A tyrosine on one of the target's strands offers a binder an aromatic face and a polar tip, close to a helical surface that mixes hydrophobic and charged side chains. The target is a CDI immunity protein domain-containing protein from an unclassified Neisseria, possibly just one domain of it.

Target sequence: MFIQNKLTYKKTNILNYKLIEFNEMPSFLEITIIEYLNRIYLDGYFLQAIQKLMQQYGDFSIEGCYGYYPDWESPYQEMHFHNGLVCFAVCYDDEDHRVYLTERQFFRYAKEACLRFIELHPEHRDFVMNIVDNWKPKYPDKFPD

Starting minibinder, 79 residues: MTEQEERDAIVAFFLEEARYYLRLTQEAVARGDDPDIIRMRLILAAFAHSDAKKHLEDPDSELGRQAKEILAALKRAGQ

Structure prediction before any mutation:
Amino acid sequence: MFIQNKLTYKKTNILNYKLIEFNEMPSFLEITIIEYLNRIYLDGYFLQAIQKLMQQYGDFSIEGCYGYYPDWESPYQEMHFHNGLVCFAVCYDDEDHRVYLTERQFFRYAKEACLRFIELHPEHRDFVMNIVDNWKPKYPDKFPD
Amino acid sequence: MTEQEERDAIVAFFLEEARYYLRLTQEAVARGDDPDIIRMRLILAAFAHSDAKKHLEDPDSELGRQAKEILAALKRAGQ
């Protein structure tokens, strides 16, 4: 079987355009990471994003939603932050709202999003759960629980 | 459902969410709630409006008019 669009999915028509709902009193960190994940999902990129961020320790960004690991070799100062953190930014009206999560904090939100995604898209369960079940932080000794 | 109808449904959903968080912001201001609570609710309203605007194709449509009204309300609430 040849599958050209393994990393694509159809949006649900169940009027639930979010993977994660906001808590009653969310922190700025919660608002930002949840909005990132929800926007990536709505735009059809969720599977590509989790593969990049969770399996490959790479970056994934679309217009207005940025997710990246530190890169001390980058000429851009914004890429210079502590190993063991992951940066997420969401833009509103040309202003970036940036937060830093530990890899383990990121995983907690990403796993919640993945489990909701599987409920909506059960045909992707094996791909998504392989990523979730095998996830490890890139820097396991940084920011331990 | 056509592609345009899907986009309109997404816009309408997020405009309603923006209105909801704007109302919560206004109520928090009236109660004199913690400024951080007020700020977080305003940010949620702003993000919902941004999500709606991202999918809005015709700014002169009825949904476009609603988006403009919500933006004006966001600006007033941010003062």

Every structure here is computed, and every verdict on binding comes from a prediction of the interface, with nothing measured. That tyrosine is the target's Y92, and it faces the binder's helix 2, while helix 1 lies against the target loop carrying Y17 and K18. Replacements are always in the binder. Each candidate is made from the running best, initially the starting design, and compared with it.

Q: True or false: F14V with H55L makes the binder a weaker binder of the target.

A: True, it is predicted to be far weaker. F14 in helix 1 rests on the target's Y17 and L42, whereas valine reaches only Y17. Leucine at 55 in helix 2 still meets L42, but the binder's I10 leaves Y17 and L42 for I14. Thinner hydrophobic cover over L42 may be the cost, though the two replacements cannot be separated.

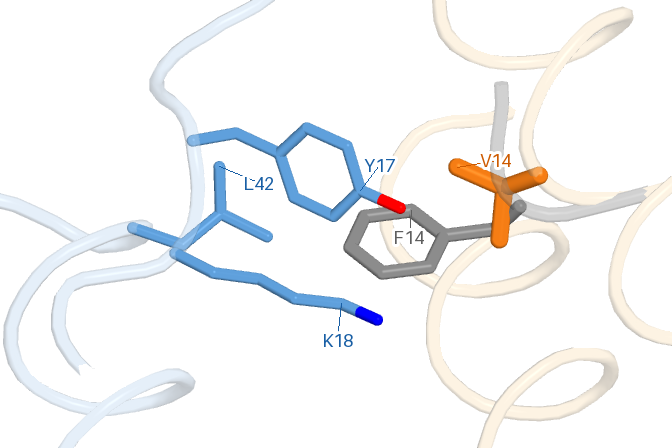
F14V beside the target's Y17, K18 and L42, with the old side chain gray, the new one orange and target residues blue. Dashes in these pictures mark polar contacts in a single prediction; only those that persist from model to model count as bonds in the text.

Q: Does the F47Q, H55M candidate bind more tightly or more loosely than the running best?

A: Far more loosely, the prediction says, and it cannot be placed reliably. F47, midway along helix 2, lies against the target's I31, E35, V90, Y92 and H97. A polar amide probably suits this largely hydrophobic patch poorly, although replacing H55 beside the target's L42 may also contribute.

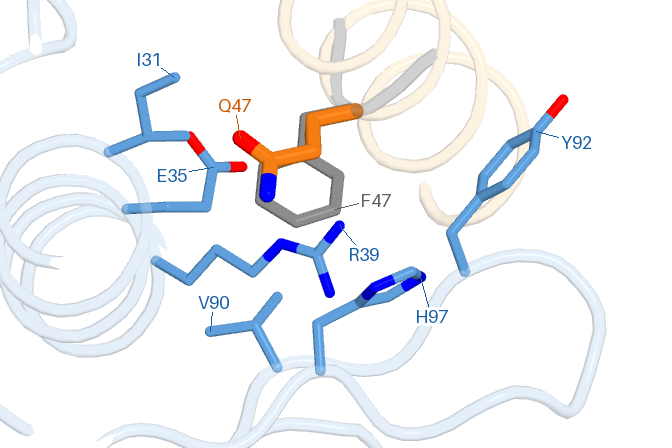
F47Q overlaid on the earlier pose, among the target's I31, V90, Y92 and H97.

Q: Would M40F with A46R be expected to raise or lower binding?

A: Lower it greatly, most likely; no dependable complex emerges. In helix 2, the flexible M40 lies on the target's F28 and I31, and the small A46 sits against Y92. A rigid ring at 40 or a long charged chain at 46 could each crowd its neighbours.

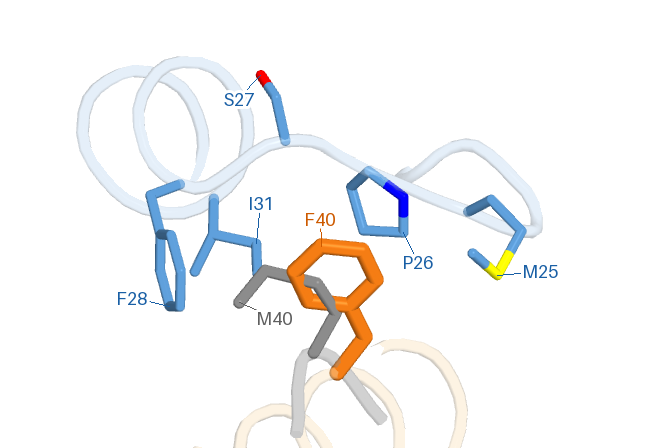
M40F near the target's M25, P26, F28 and I31.

Q: Rate E17R as positive, negative or null for affinity.

A: Strongly negative in the prediction, with the binder's placement left uncertain. E17 in helix 1 forms a salt bridge with the target's K18. Arginine reverses the charge, presumably turning attraction into repulsion.

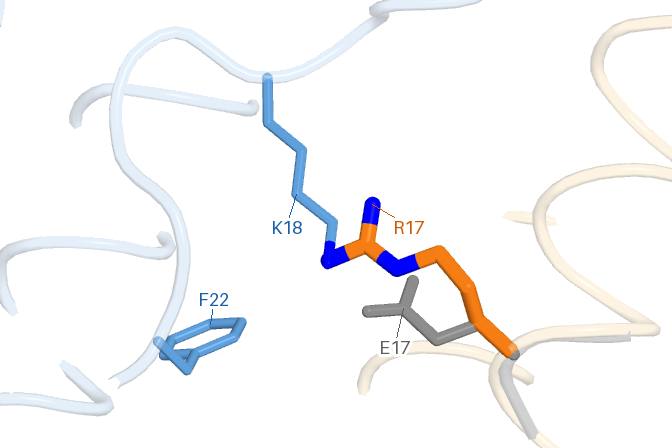
E17R overlaid on the earlier pose, near the target's K18 and F22.

Q: Is L44M with D51Y likely to make the binder stickier?

A: No, likely far less sticky. In helix 2, L44 touches the target's F22, P26 and I31, and methionine keeps only F22. Tyrosine at 51 lies against R39, L42 and D43, hydrogen bonding to D43, but gives up aspartate's salt bridge with R39. The new contacts apparently cannot repay the lost packing and charge pairing.

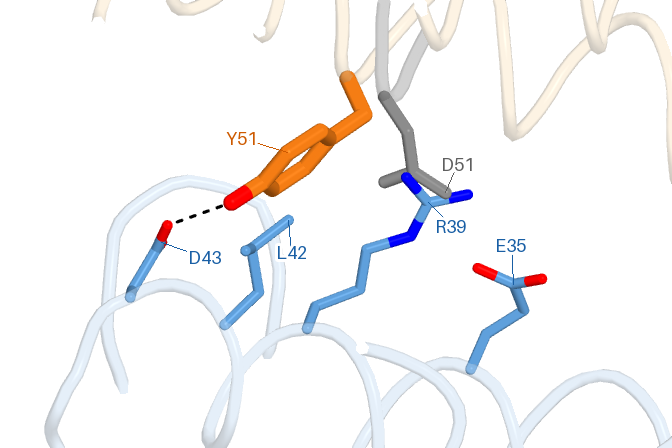
D51Y beside the target's E35, R39, L42 and D43.

Q: Quick check on H55W: gain, loss or wash?

A: A predicted gain. Histidine at this helix 2 position touches only the target's L42, while tryptophan extends over both L42 and D43. Its broader ring probably buries more of the target's helical surface. The running best now carries W55.

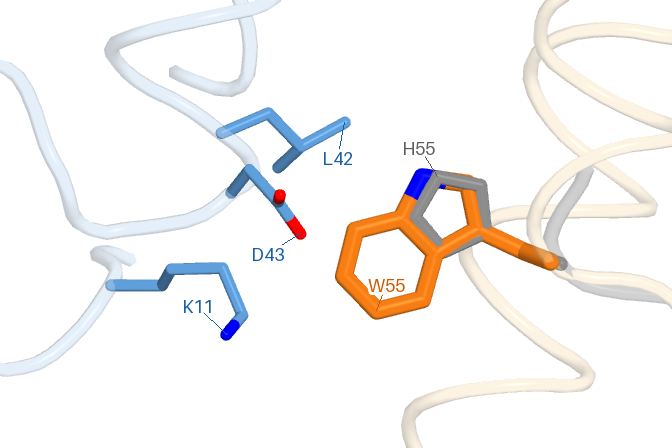
H55W near the target's K11, L42 and D43.

Q: True or false: F14W with K54L weakens binding.

A: True, by a wide predicted margin, and no pose can be trusted. The binder's F14 rests on the target's L42, where tryptophan may be too bulky. K54 in helix 2 forms a salt bridge with the target's D43, which uncharged leucine cannot do. Either replacement could be responsible.

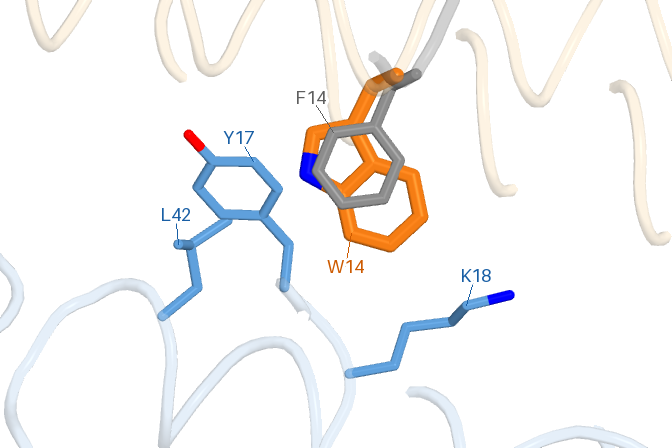
F14W beside the target's Y17, K18 and L42.

Q: Does A28S with W55H bind more tightly or more loosely?

A: Much more loosely, as modelled. Position 28 in the binder's helix 1 has no lasting target contact as either alanine or serine. Returning 55 to histidine removes its hold on the target's L42 and D43, and the binder's I10, I43 and L44 each lose a partner. Losing tryptophan is the likelier cause, though serine could affect the helix itself.

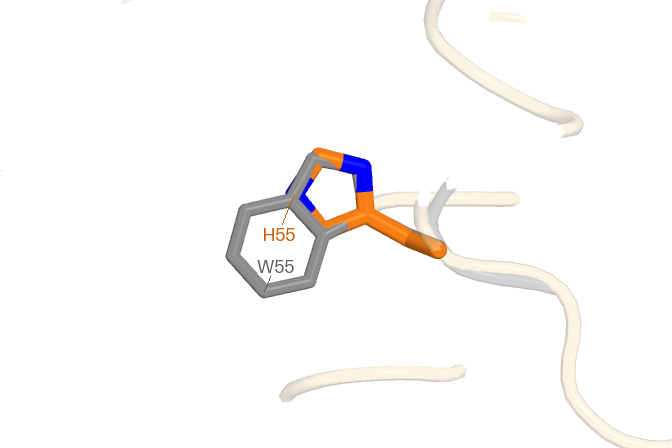
W55H with the old binder overlaid on the new pose and no target residue near enough to draw.

Q: Would F13Y with F47W be expected to raise or lower binding?

A: Lower it, most likely. In helix 1, tyrosine at 13 keeps the target's Y17 and adds I14. Tryptophan at 47 keeps phenylalanine's partners and adds T32 and H97. However, the binder's S50 loses its hydrogen bond to R39, and its L44 leaves P26. The larger side chains may be pushing their neighbours out of place.

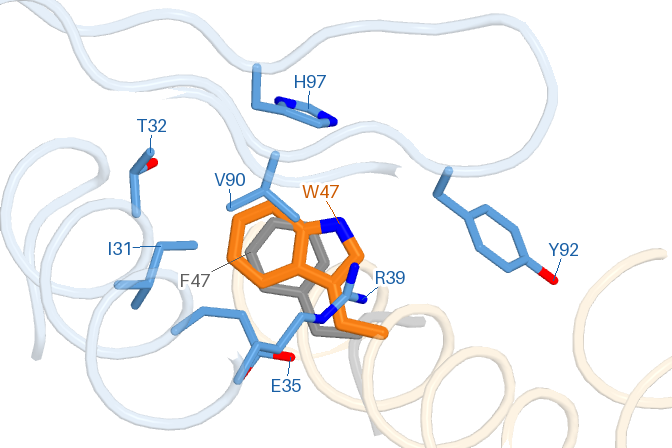
F47W among the target's I31, T32, E35, V90, Y92 and H97.

Q: Rate L44A with D51E as positive, negative or null.

A: Strongly negative, by prediction, with no settled pose. Alanine is probably too short to cover the target's F22, P26 and I31 as L44 does. Glutamate keeps the charge of D51 but extends it by one carbon, which could disturb the salt bridge with the target's R39.

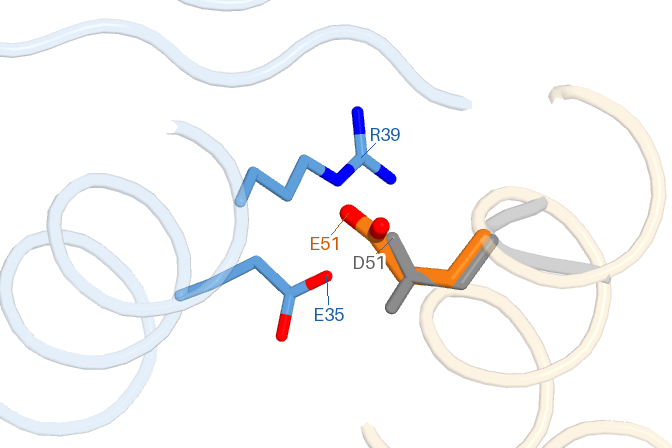
D51E overlaid on the earlier pose, near the target's E35 and R39.

Q: Is A9F with F13L likely to make the binder stickier?

A: No, it is expected to be far less sticky. In helix 1, A9 only grazes the target's I14 and Y17, whereas phenylalanine settles on I14 and L15. Leucine at 13 still meets Y17. Elsewhere contacts are traded, with the binder's I43 leaving I31 and its L44 leaving P26. These shifts do not clearly explain so large a drop.

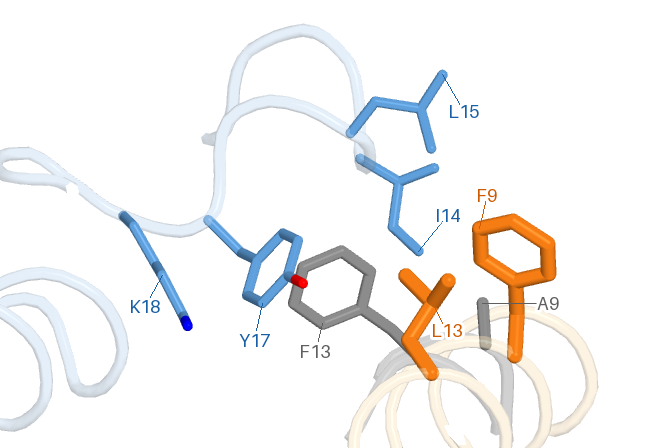
F13L and A9F beside the target's I14, L15, Y17 and K18.

Q: Quick check on A9Y with I43T: gain, loss or wash?

A: A computed loss. Tyrosine at 9 merely brushes the target's Y17. In helix 2, I43 spans the target's F28, I31 and Y92, and threonine retains only F28. A smaller, more polar side chain plausibly underfills this hydrophobic spot, though it is not tested alone.

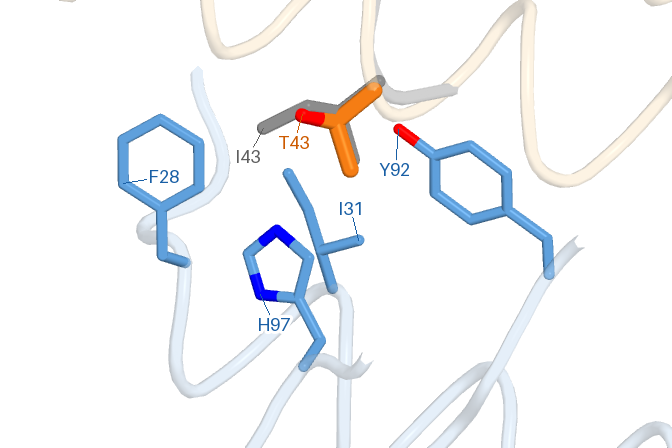
I43T near the target's F28, I31, Y92 and H97.

Q: True or false: D51E on its own weakens binding.

A: True, the predicted drop is large and the pose is unresolved. D51 pairs with the target's R39 while lying close to the like-charged E35. A longer side chain may miss the first or approach the second. This replacement could account for the earlier result with L44A, so the effect of that alanine remains unknown.

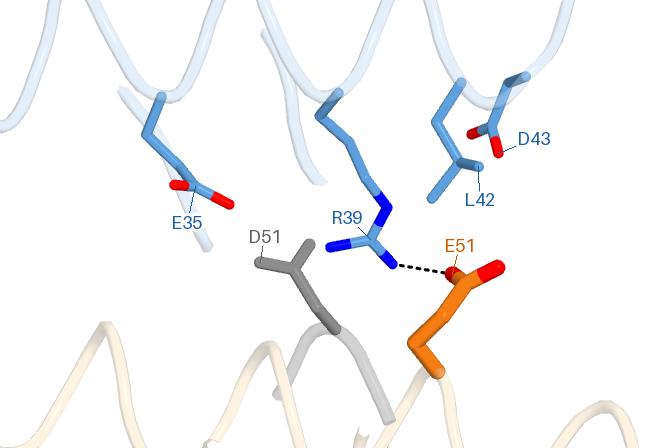
D51E beside the target's E35, R39, L42 and D43.

Q: Does K54H bind more tightly or more loosely?

A: Far more loosely, according to the prediction. Histidine touches and hydrogen bonds to the target's D43, but lysine's salt bridge is gone, and the binder's I43, L44 and D51 each lose some packing. A short, mostly neutral ring seems a poor substitute for a long, positive side chain here.

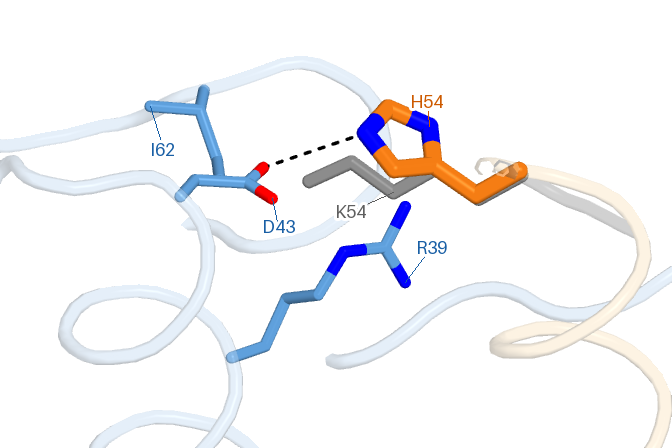
K54H near the target's R39, D43 and I62.

Q: Would F47W alone be expected to raise or lower binding?

A: Lower it sharply, most likely. The binder takes a different pose, with tryptophan leaving the patch around the target's V90 and Y92 for Y17, K18, N38 and L42, and hydrogen bonding to the backbone of L15. The ring may be too large for the original spot. The contacts do not reveal why it stays there when paired with F13Y.

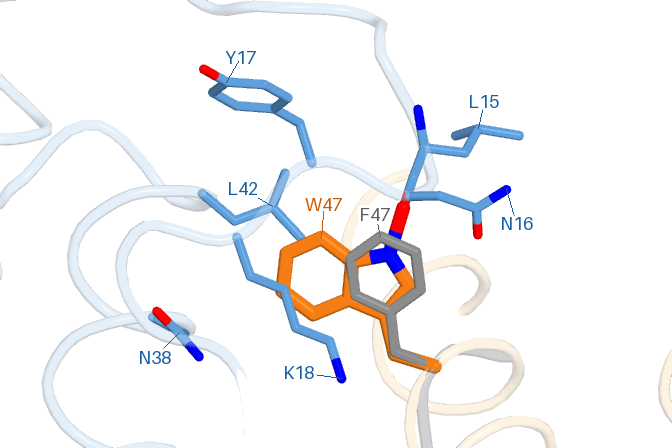
F47W with the old binder overlaid on the new pose, near the target's L15, Y17, K18, N38 and L42.

Q: Rate A9H with I43L as positive, negative or null.

A: Positive, most likely. Histidine at 9 turns a glancing contact into a hydrogen bond with the target's Y17. Nearby, the binder's F13 gains L15 and N16, and its F14 regains Y17. Leucine at 43 keeps the target's F28 and I31 but loses Y92. Helix 1 may sit more snugly on the loop, though neither replacement can be credited alone. Both join W55 in the running best.

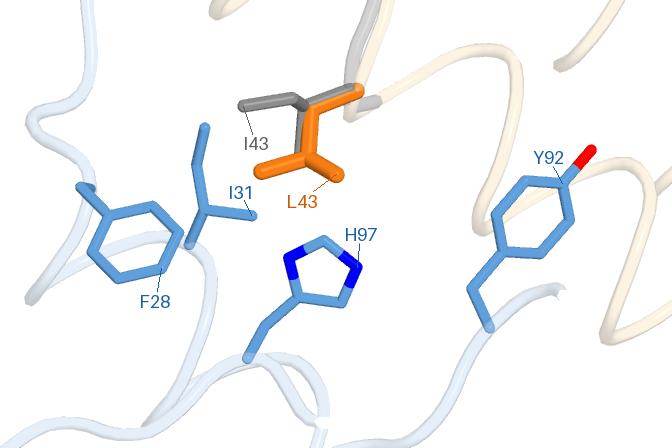
I43L near the target's F28, I31, Y92 and H97.

Q: Is I10V with E17Q likely to make the binder stickier?

A: No, likely less sticky. In helix 1, I10 reaches the target's K11, Y17 and L42, while the shorter valine keeps only Y17. Glutamine at 17 holds K18 through a hydrogen bond in place of a salt bridge. Reduced packing and lost charge attraction may both matter.

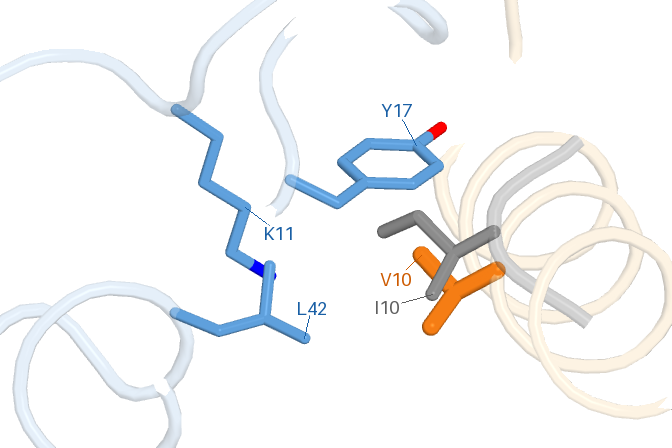
I10V beside the target's K11, Y17 and L42.

Q: Quick check on W55I: gain, loss or wash?

A: A large predicted loss. Isoleucine still touches the target's L42, but the binder's I10 loses that same residue and its F13 loses N16. Hydrophobicity alone seems insufficient at 55, where the broad ring may help seat neighbouring side chains.

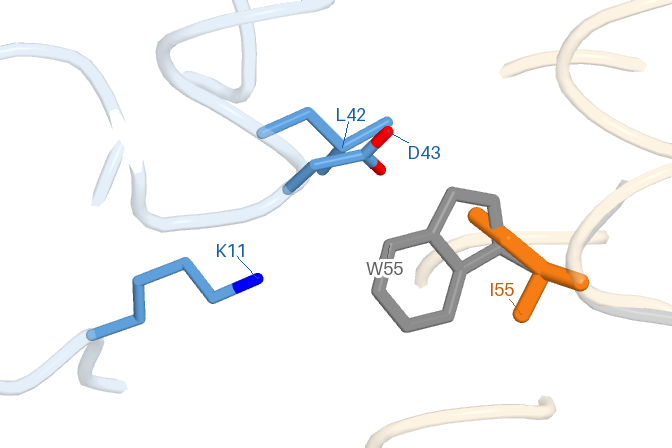
W55I near the target's K11, L42 and D43.

Q: True or false: M40R with F47L weakens binding.

A: False, predicted binding becomes stronger. Arginine at 40 keeps methionine's contacts with the target's F28 and I31, adds S27, and hydrogen bonds to the backbone of M25 and P26. Its long stem can pack while its tip donates hydrogen bonds. Leucine at 47 retains E35, V90 and Y92 but gives up I31 and H97. The binder's L43 picks up H97, while F13 and F14 shed some loop contacts. The new backbone bonds are a plausible source of the gain, but only the pair is tested. Both replacements are kept.

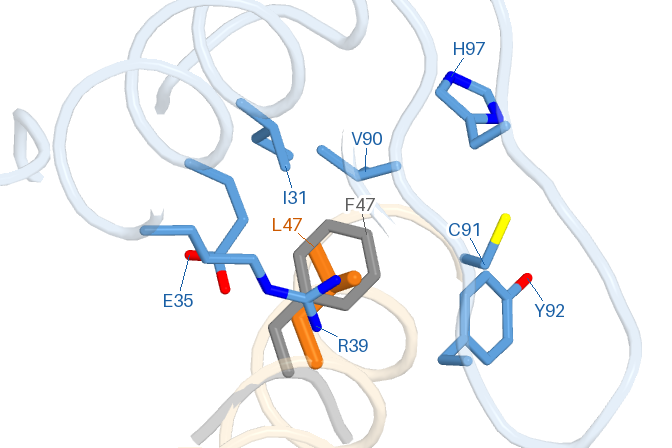
F47L among the target's I31, E35, V90, Y92 and H97.

That candidate is the best overall. It carries A9H, M40R, I43L, F47L and H55W, has a confidently modelled interface, and is predicted to bind far better than the starting design.

Final sequence: MTEQEERDHIVAFFLEEARYYLRLTQEAVARGDDPDIIRRRLLLAALAHSDAKKWLEDPDSELGRQAKEILAALKRAGQ

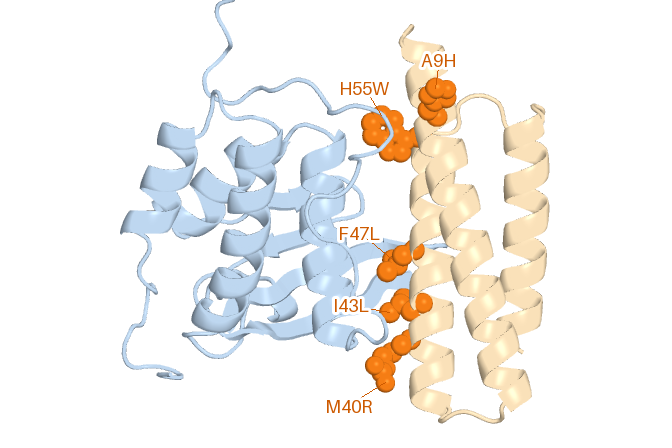
The final complex, with the target pale blue, the binder pale orange and side chains that differ from the start shown as orange spheres.

For this target, the predictions favor a hydrophobic helix 2 face with well-fitted polar contacts around it. The binder's L43, L44, A46 and L47 together cover the target's F22, P26, F28, I31, V90, Y92 and H97. Position 47 accommodates leucine or phenylalanine, and arginine at 40 adds a reach to the target's loop backbone. The target's L42 is covered by the binder's I10, F14 and W55, with tryptophan the favored residue at 55. Along the loop, F13 rests on the target's Y17 and K18, and H9 ends up against I14.

The predictions also favor keeping three salt bridges: the binder's E17 to the target's K18, D51 to R39, and K54 to D43, with the binder's S50 also hydrogen bonding to R39. The clearest things to avoid, each tested alone, are reversing the charge at 17, lengthening the acid at 51, histidine at 54, tryptophan at 47 and isoleucine at 55. Smaller or more polar residues at 10, 14, 43 and 44 also fare poorly, but that evidence comes only from paired replacements.